# Interface mutations in a nanobody designed against a BrnT family toxin

Target, a BrnT family toxin from the Terrabacteria group (possibly one domain of the protein): MDVHQVFNGPMIINSDDREYYGENRWIGTGFLGNTIVVVVFTEKYKDTIRIISARKANKHERKEFEQELAYRLG

Starting nanobody (VHH): QVQLVESGGGLAQAGGSLRLSCAASGRTLSIILWAWFRQPPGKEREFVAAGFNDFNLTYYADSVKGRFTISRDNAKNTVYLQMNSLKPEDTAVYYCAAWQLDPSSSGDYKYYWGQGTQVTVSS

The two are predicted to dock like this:
């Protein structure tokens, strides 16, 4: 499963407060396979996304993602 | 634009089954995710199930996994929620929703939801 495919669906994206000097990092949560994943990535150039890490979301993170999707529907 | 209409709700006994339908009309091409949500009495709306990747992939909330199945018909214009082993806590208004990719805006989606259908499960 190509982890980049997570960007093809809805995502919840927040800034990563563990930012390294000279580069912003983001934490995204989205659908991949039959599950929800958390990815850490950077945006070095306008057209380039570099994935730093990816893992399955834990139960708390899945619940948060599910709740945010429901909230966005209003 | 897309319009969604839910149907199939009603009264069921605990342990029973119902199948909800979500009829879609309009420009349904480029919808990337179909989902069901529900709002129990006096509670916030909560996620139930999603189908994506042309329904090759599905995801379920923990509370319904193994009991509920999301699916889509061959014409790709009706989405279903098969609800088995119903429990009183499944009582809610059920909403169908869709996320459509907006090619004119990077990373933005249009989303749609219907008016809901009531499901009541008695003990």
């Amino acid at each position: 499963m190509d982890v980049h495919q997570v960007f093809n669906g809805p995502m919840i994206i927040n800034s990563d407060d563990r930012e390294y000097y000279g580069e912003n990092r983001w934490i995204g949560t989205g659908f991949l396979g039959n599950t929800i994943v958390v990815v850490v990535f950077t945006e070095k150039y306008k057209d380039t996304i570099r994935i730093i890490s990816a893992r399955k979301a834990n139960k708390h993170e899945r619940k948060e993602f599910e709740q945010e999707l429901a909230y966005r529907l209003g | 634009q897309v319009q969604l209409v839910e149907s199939g709700g009603g009264l069921a006994q605990a342990g029973g089954s119902l199948r909800l339908s979500c009829a879609a009309s309009g420009r349904t091409l480029s919808i990337i995710l179909w989902a069901w949500f529900r709002q129990p009495p006096g509670k916030e709306r909560e996620f139930v199930a999603a189908g994506f990747n042309d329904f090759n992939l599905t995801y379920y909330a923990d509370s319904v996994k193994g009991r509920f199945t999301i699916s889509r018909d061959n014409a790709k214009n009706t989405v279903y929620l098969q609800m088995n082993s119903l429990k009183p806590e499944d009582t809610a208004v059920y909403y169908c929703a869709a996320w459509q990719l907006d090619p004119s805006s990077s990373g933005d989606y249009k989303y749609y939801w219907g008016q809901g259908t009531q499901v009541t499960v008695s003990s």

Residues are numbered sequentially along each chain, not by an antibody scheme. No assay was performed, and all structures and effects on binding are computed predictions.

The starting nanobody meets a largely hydrophobic site. Its CDR1 and CDR3 reach target loop residues Gly9 and Pro10, while CDR2 covers the region from target Phe31 to Ile36, including the Gly33–Asn34 loop. A helical surface of the target, comprising Arg62, Glu66, Leu69, Ala70, Arg72 and Leu73, faces the framework, CDR2 and CDR3.

Every mutation is in the nanobody. Each trial is built on and compared with the template, the best design up to that point.

## Trial 1: Leu57Tyr/Tyr59Ser/Tyr111Thr

Taken as a set, Leu57Tyr/Tyr59Ser/Tyr111Thr appears to disfavor predicted binding strongly. In the template, Leu57 of CDR2 rests against target Gly33, and Tyr111 of CDR3 against target Arg72 and Leu73. Tyr59 spans target Phe31, Thr35, Ile36, Arg62 and Glu66, hydrogen-bonding to the last. The mutant has no reliable bound structure. Replacing two aromatic rings with small polar groups plausibly removes much packing surface, but the individual effects cannot be separated. The starting design remains the template.

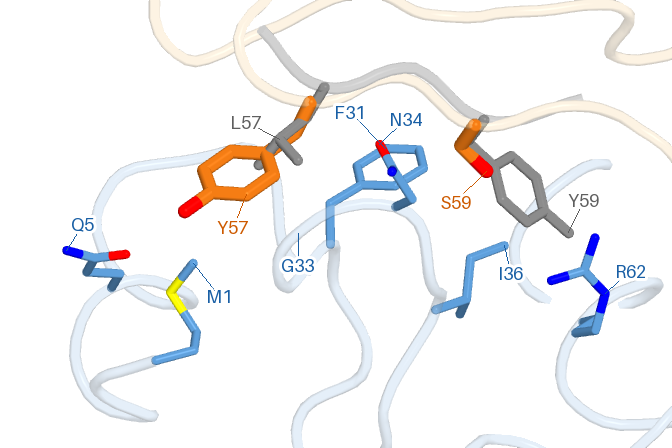
Tyr59Ser and Leu57Tyr near target Phe31, Gly33, Asn34, Ile36 and Arg62, with old side chains in gray, new ones in orange and target residues in blue. Only one of the repeated predictions is pictured each time, with dashes for its possible hydrogen bonds; only those that persist from model to model count as bonds in the text.

## Trial 2: Trp99Leu

Trp99Leu lowers the predicted affinity sharply. The indole of CDR3 residue Trp99 lies against target Pro10 and Leu73, linking the loop to the helical surface. With leucine, the complex cannot be modelled with confidence. Hydrophobic character alone therefore seems insufficient here, perhaps because a branched side chain cannot stand in for a flat ring. The mutation is discarded.

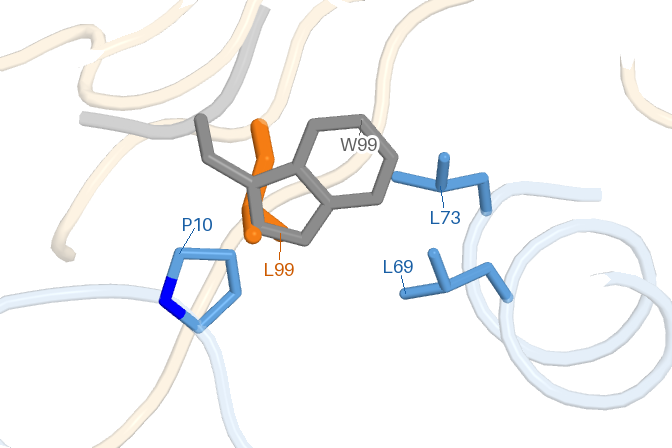
Trp99Leu with target Pro10, Leu69 and Leu73.

## Trial 3: Trp99Phe

Trp99Phe makes the nanobody bind better in the prediction. Where tryptophan packs against target Pro10 and Leu73, phenylalanine only grazes target Leu69 and Leu73, so the contacts do not account for the gain. Together with the leucine result, this suggests that the position suits an aromatic ring and accommodates the smaller ring more easily. Phe99 is carried forward.

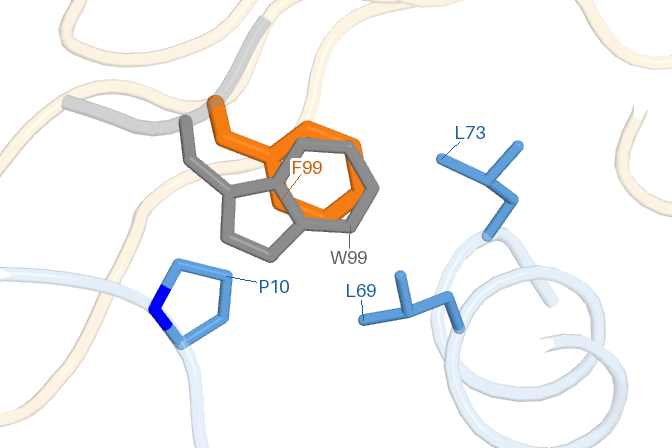
Trp99Phe beside target Pro10, Leu69 and Leu73.

## Trial 4: Leu33Met/Pro103Arg/Ser106Ile

Given Leu33Met/Pro103Arg/Ser106Ile, the model expects improved binding. In CDR1, Met33 preserves the packing of leucine against target Pro10 and Phe31. Position 103 in CDR3 has no persistent target contact as either proline or arginine.

The clearest change is at position 106, where serine makes no lasting contact and isoleucine reaches target Phe7 and Ile49. Neighboring Gly107 also gains a main-chain hydrogen bond with the backbone of target Met11. A new hydrophobic anchor that settles CDR3 against the target is a reasonable interpretation, although no variant isolates it. All three mutations enter the template.

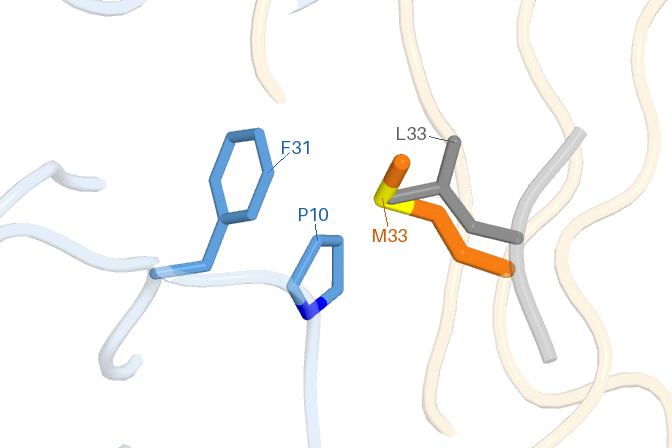
Leu33Met with target Pro10 and Phe31.

## Trial 5: Leu101Ile

For Leu101Ile, the computed effect on binding is neutral. Leu101 in CDR3 only brushes target Asn8, and isoleucine has no consistent contact. That peripheral meeting of an aliphatic and a polar residue probably contributes little. Leu101 is retained.

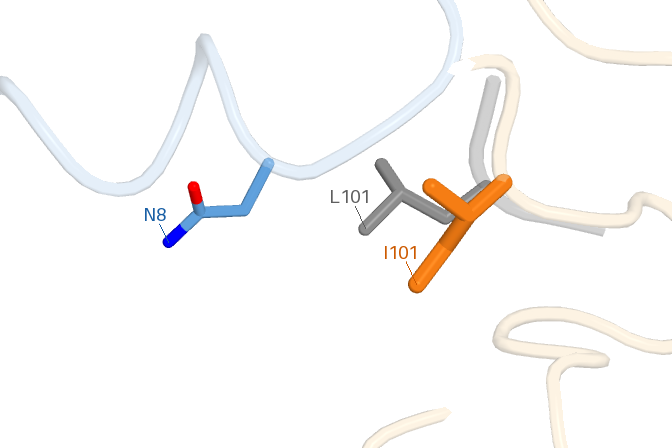
Leu101Ile near target Asn8.

## Trial 6: Ser105Gly

On its own, Ser105Gly appears to be binding-neutral in the model. Neither residue engages the target steadily from this CDR3 position. Elsewhere, nanobody Ile106 gains packing against target Ile13, and nanobody Trp113 hydrogen-bonds to the backbone of target Leu73. The flexibility of glycine may permit these adjustments, but they bring no net advantage, and the template keeps Ser105.

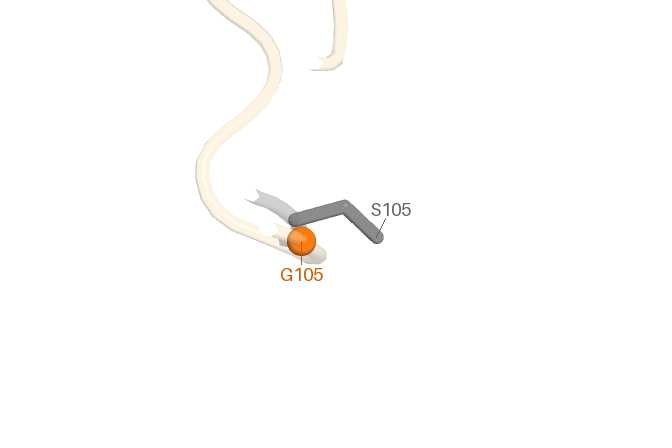
Ser105Gly, with no target residue close enough to be drawn.

## Trial 7: Tyr109Trp

Tyr109Trp leaves the predicted affinity essentially unchanged. In the current template, Tyr109 of CDR3 lies against target Pro10, and tryptophan does the same. Aromatic faces pack well on proline rings, and either side chain seems to provide enough surface. Tyr109 stays.

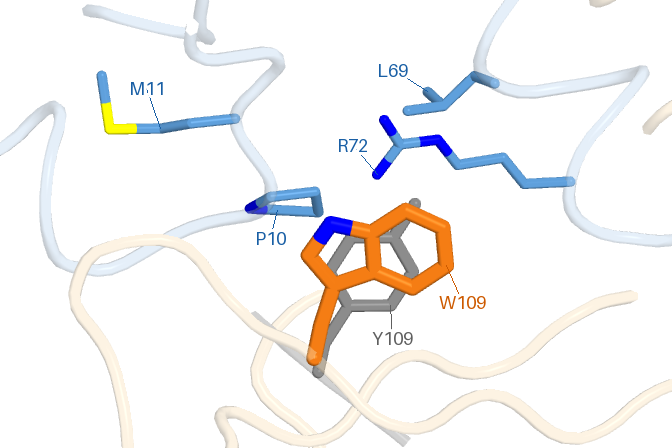
Tyr109Trp among target Pro10, Met11, Leu69 and Arg72.

## Trial 8: Phe52Leu

With Phe52Leu, the nanobody is predicted to bind much as before. This CDR2 position contacts target Phe31 with either side chain. In contrast to position 99, it tolerates leucine, which suggests that nonpolar contact matters more here than aromaticity. The template is unchanged.

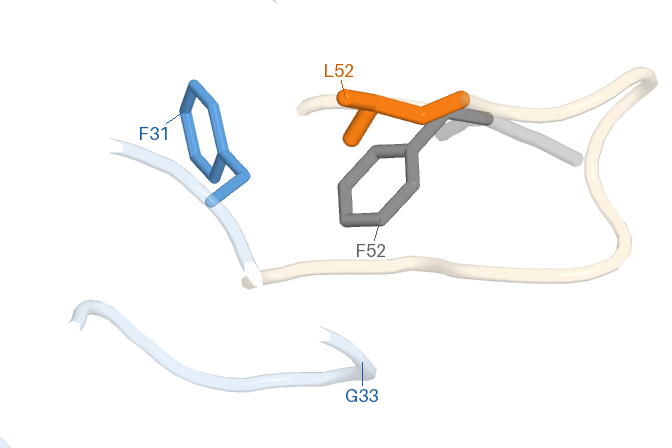
Phe52Leu with target Phe31 and Gly33.

## Trial 9: Thr58Ile/Tyr59Phe/Leu101Gly

Given Thr58Ile/Tyr59Phe/Leu101Gly, the expected binding is greatly diminished. In the template, Thr58 forms a backbone hydrogen bond with target Asn34, and Leu101 lightly touches target Asn8. Tyr59 packs against target Phe31, Ile36, Arg62 and Glu66 and hydrogen-bonds to Glu66.

No dependable complex emerges for the mutant. Phenylalanine keeps the ring but lacks the hydroxyl suited to bonding with a carboxylate, a plausible cause of the loss. The altered neighbor and a more flexible CDR3 could also contribute. The set is not retained.

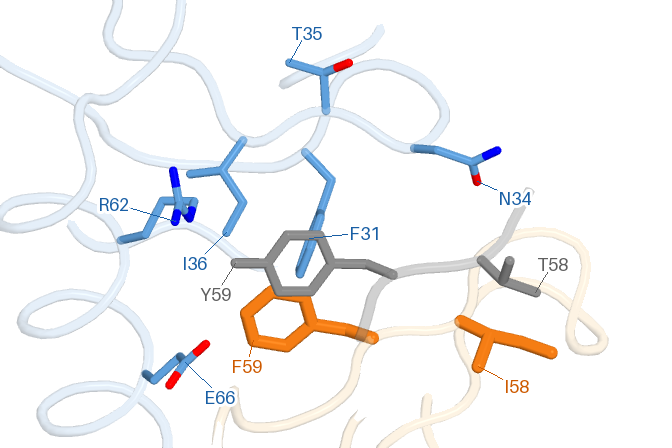
Tyr59Phe and Thr58Ile with target Phe31, Asn34, Thr35, Ile36, Arg62 and Glu66.

## Trial 10: Ala97Tyr

For Ala97Tyr, the predicted effect is strongly unfavorable. The methyl group of Ala97, at the base of CDR3, contacts target Leu73, which also meets nanobody Phe37 and Tyr111. The tyrosine variant cannot be placed reliably on the target. A large ring probably crowds the space that Leu73 occupies. Ala97 is kept.

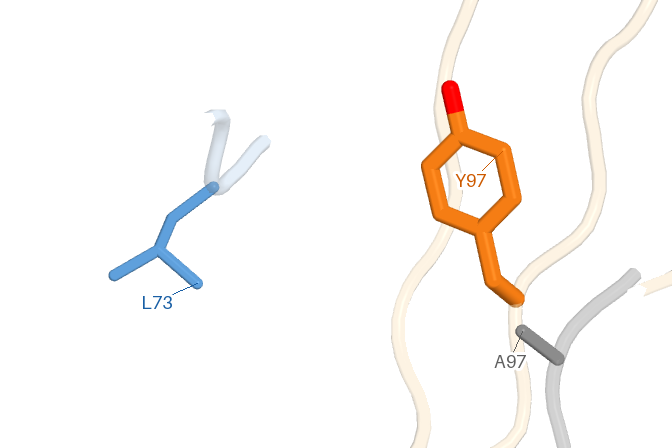
Ala97Tyr beside target Leu73.

## Trial 11: Thr58Ala/Tyr59Phe/Tyr109Phe

Taken together, Thr58Ala/Tyr59Phe/Tyr109Phe appears to disfavor binding strongly in the model. The affected template contacts are the Thr58 backbone bond to target Asn34, the Tyr59 packing and bond to target Glu66, and the Tyr109 packing on target Pro10. The mutant's bound arrangement is too uncertain to interpret.

The recurrence of Tyr59Phe strengthens the case for its hydroxyl. However, both trials also replace Thr58, so the loss of threonine remains an alternative explanation. None of these mutations is adopted.

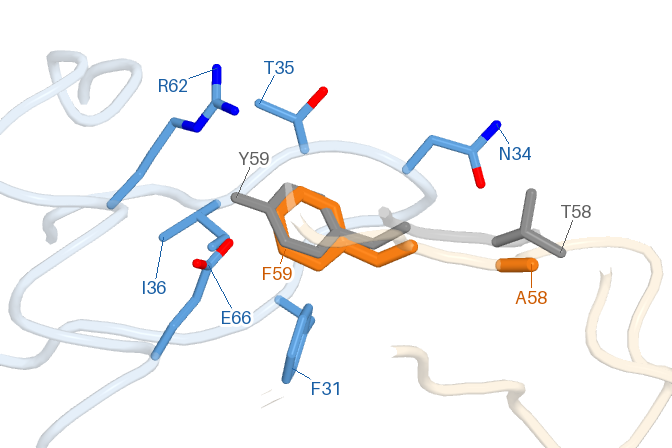
Tyr59Phe and Thr58Ala with target Phe31, Asn34, Thr35, Ile36, Arg62 and Glu66.

## Trial 12: Gly107Pro

Gly107Pro lowers the predicted affinity. Gly107 in CDR3 pairs with target Met11 through a backbone-to-backbone hydrogen bond. Proline packs against target Met11 and Ile13, but the bond disappears. Proline has no amide hydrogen and restricts the main chain, and its added nonpolar contact apparently fails to compensate for the lost pairing. Gly107 remains.

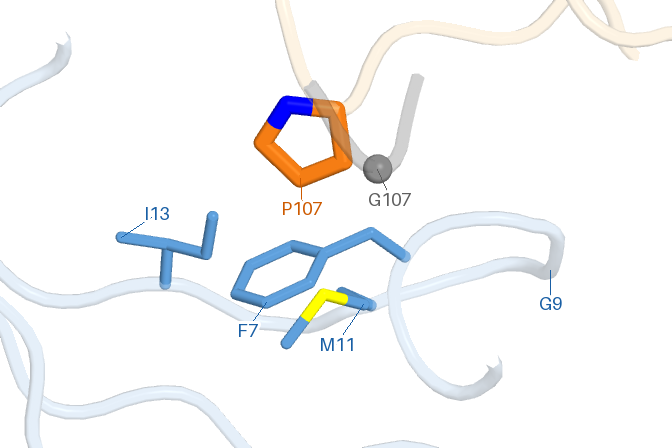
Gly107Pro with target Phe7, Gly9, Met11 and Ile13.

## Trial 13: Gly107Leu/Tyr109Thr/Tyr111Phe

Gly107Leu/Tyr109Thr/Tyr111Phe makes the nanobody bind worse in the prediction. Leu107 contacts target Ile13 but lacks the backbone bond to target Met11, and adjacent Ile106 loses target Ile49. Thr109 only skims target Pro10, which tyrosine covered. Phe111 still packs on target Leu73 but gives up both the packing on target Arg72 and the hydrogen bond to its backbone. CDR3 thus seems to loosen at several points, with no single mutation identifiable as the cause. The set is dropped.

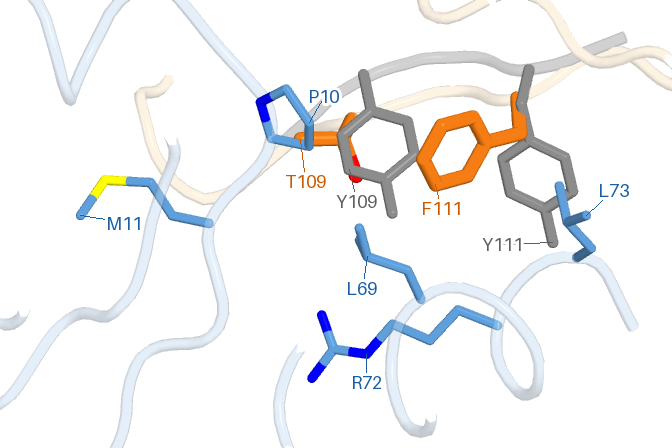
Tyr111Phe and Tyr109Thr with target Pro10, Met11, Leu69, Arg72 and Leu73.

## Trial 14: Ala97Thr

Given Ala97Thr, the model expects largely unaltered binding. Threonine contacts target Leu73 just as alanine does. Alongside the tyrosine result, this implies room for a small branched side chain but not for a bulky ring. The template retains alanine.

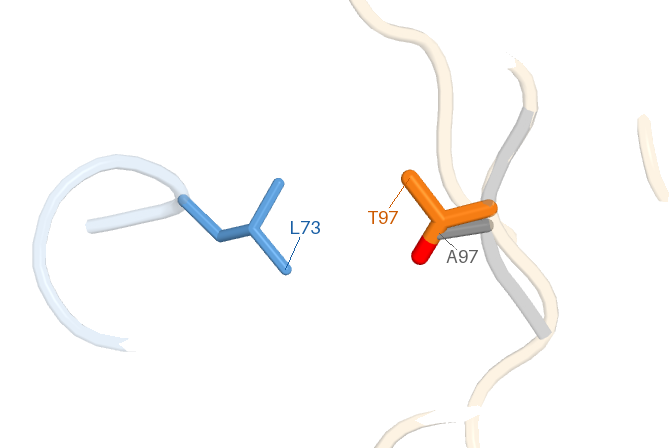
Ala97Thr beside target Leu73.

## Trial 15: Ile32Thr/Thr58Leu/Gly107Val

For Ile32Thr/Thr58Leu/Gly107Val, the computed effect on binding is unfavorable. In CDR1, position 32 trades packing on target Gly9 for a hydrogen bond to the backbone of target Asn8. Leu58 makes only marginal contact with target Asn34, without the former backbone bond, and neighboring Tyr59 loses its packing on target Arg62.

Val107, like proline and leucine, touches target Ile13 while forfeiting the bond to target Met11. This pattern suggests that glycine permits a close backbone approach which these side chains obstruct, although the other mutations may share in the decline. The template stands.

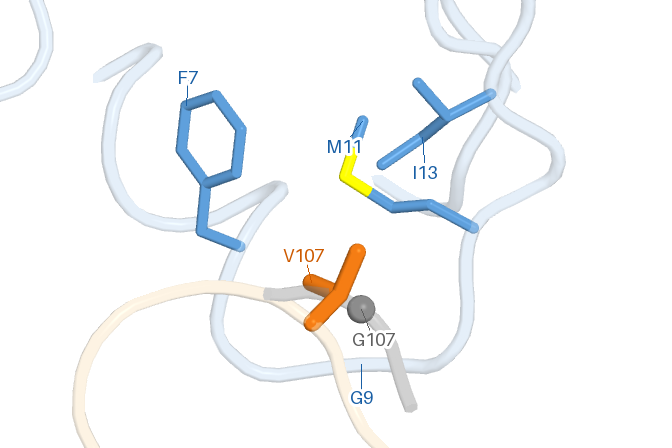
Gly107Val with target Phe7, Gly9, Met11 and Ile13.

## Trial 16: Tyr59Pro/Gly107Arg/Tyr109Phe

In combination, Tyr59Pro/Gly107Arg/Tyr109Phe appears to disfavor predicted binding strongly. Proline removes the ring and hydroxyl that engage target Phe31 and Glu66, and may distort the CDR2 backbone. Arginine adds bulk and charge where Gly107 approaches target Met11, while Phe109 retains a ring at the position facing target Pro10. No credible bound structure is obtained, so these explanations remain inferences from the template. The mutations are discarded.

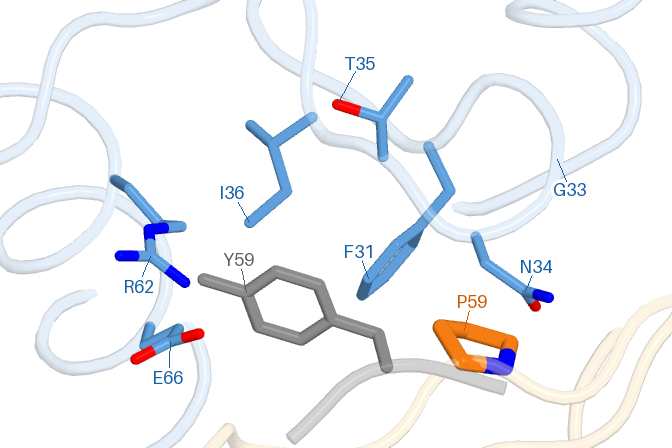
Tyr59Pro with target Phe31, Gly33, Asn34, Thr35, Ile36, Arg62 and Glu66.

## Trial 17: Leu57Ser

Leu57Ser raises the predicted affinity. Leucine merely rests against target Gly33, whereas serine hydrogen-bonds to its backbone. Glycine offers little nonpolar surface but leaves its main chain accessible, which suits a short polar partner.

Nearby, nanobody Ala50 gains packing on target Phe31, Phe52 reaches target Leu32, and Tyr59 adds a hydrogen bond to target Arg62. The smaller residue may let CDR2 seat more closely. Ser57 enters the template.

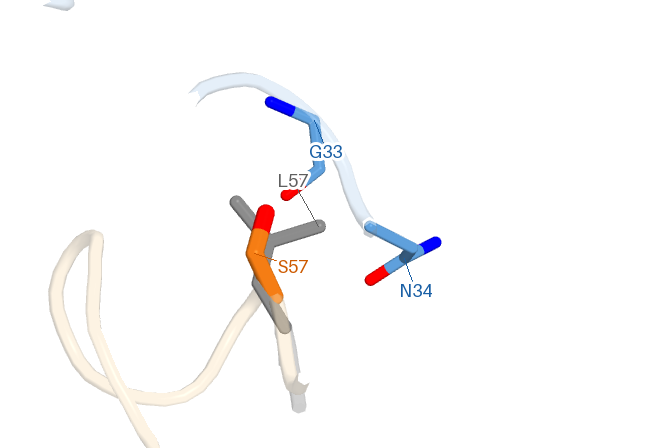
Leu57Ser with target Gly33 and Asn34.

## The resulting design

The best design overall carries Leu33Met/Leu57Ser/Trp99Phe/Pro103Arg/Ser106Ile. It is predicted to bind far better than the starting nanobody, and its interface is modelled with confidence. In this complex, Phe99 packs against target Pro10, and Ile106 contacts target Glu43 as well as Phe7 and Ile49.

Final sequence: QVQLVESGGGLAQAGGSLRLSCAASGRTLSIIMWAWFRQPPGKEREFVAAGFNDFNSTYYADSVKGRFTISRDNAKNTVYLQMNSLKPEDTAVYYCAAFQLDRSSIGDYKYYWGQGTQVTVSS

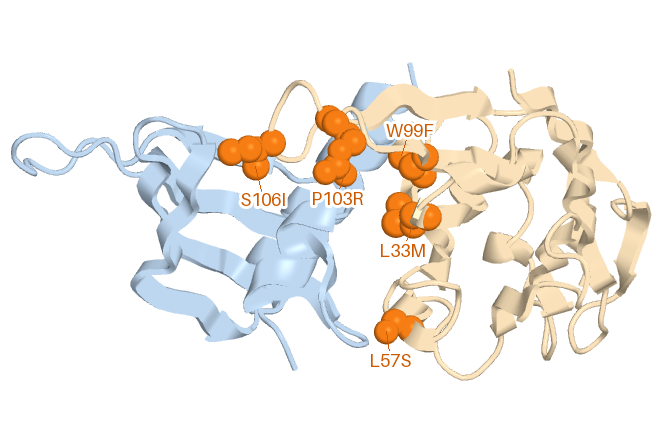
The whole final complex, with the target in pale blue, the nanobody in pale orange and side chains that differ from the start as orange spheres.

## What the predictions favor for this target

Around target Phe31, the predictions favor nonpolar packing, supplied by nanobody Met33, Phe47, Ala50 and either phenylalanine or leucine at 52. The adjoining target Gly33–Asn34 loop suits hydrogen bonding, through a small polar residue at 57 and the backbone of Thr58. Tyr59 combines ring packing with hydrogen bonds to target Arg62 and Glu66, beside a salt bridge from nanobody Asp62 to target Arg62. Every variant replacing Thr58 or Tyr59 fares worse, though always with other mutations present.

Target Leu73 is enclosed by nanobody Phe37, Arg45, Ala97 and Tyr111, and position 97 is best kept small, as alanine or threonine. At target Pro10, the predictions favor aromatic partners: phenylalanine at 99 and tyrosine or tryptophan at 109. Ile106 provides a hydrophobic contact with target Phe7 and Ile49, and glycine at 107 preserves the backbone pairing with target Met11.

The changes to avoid, on these predictions, are a bulky ring at 97, leucine at 99, loss of the Thr58–Tyr59 pair, and side chains at 107 that trade the backbone hydrogen bond for extra packing.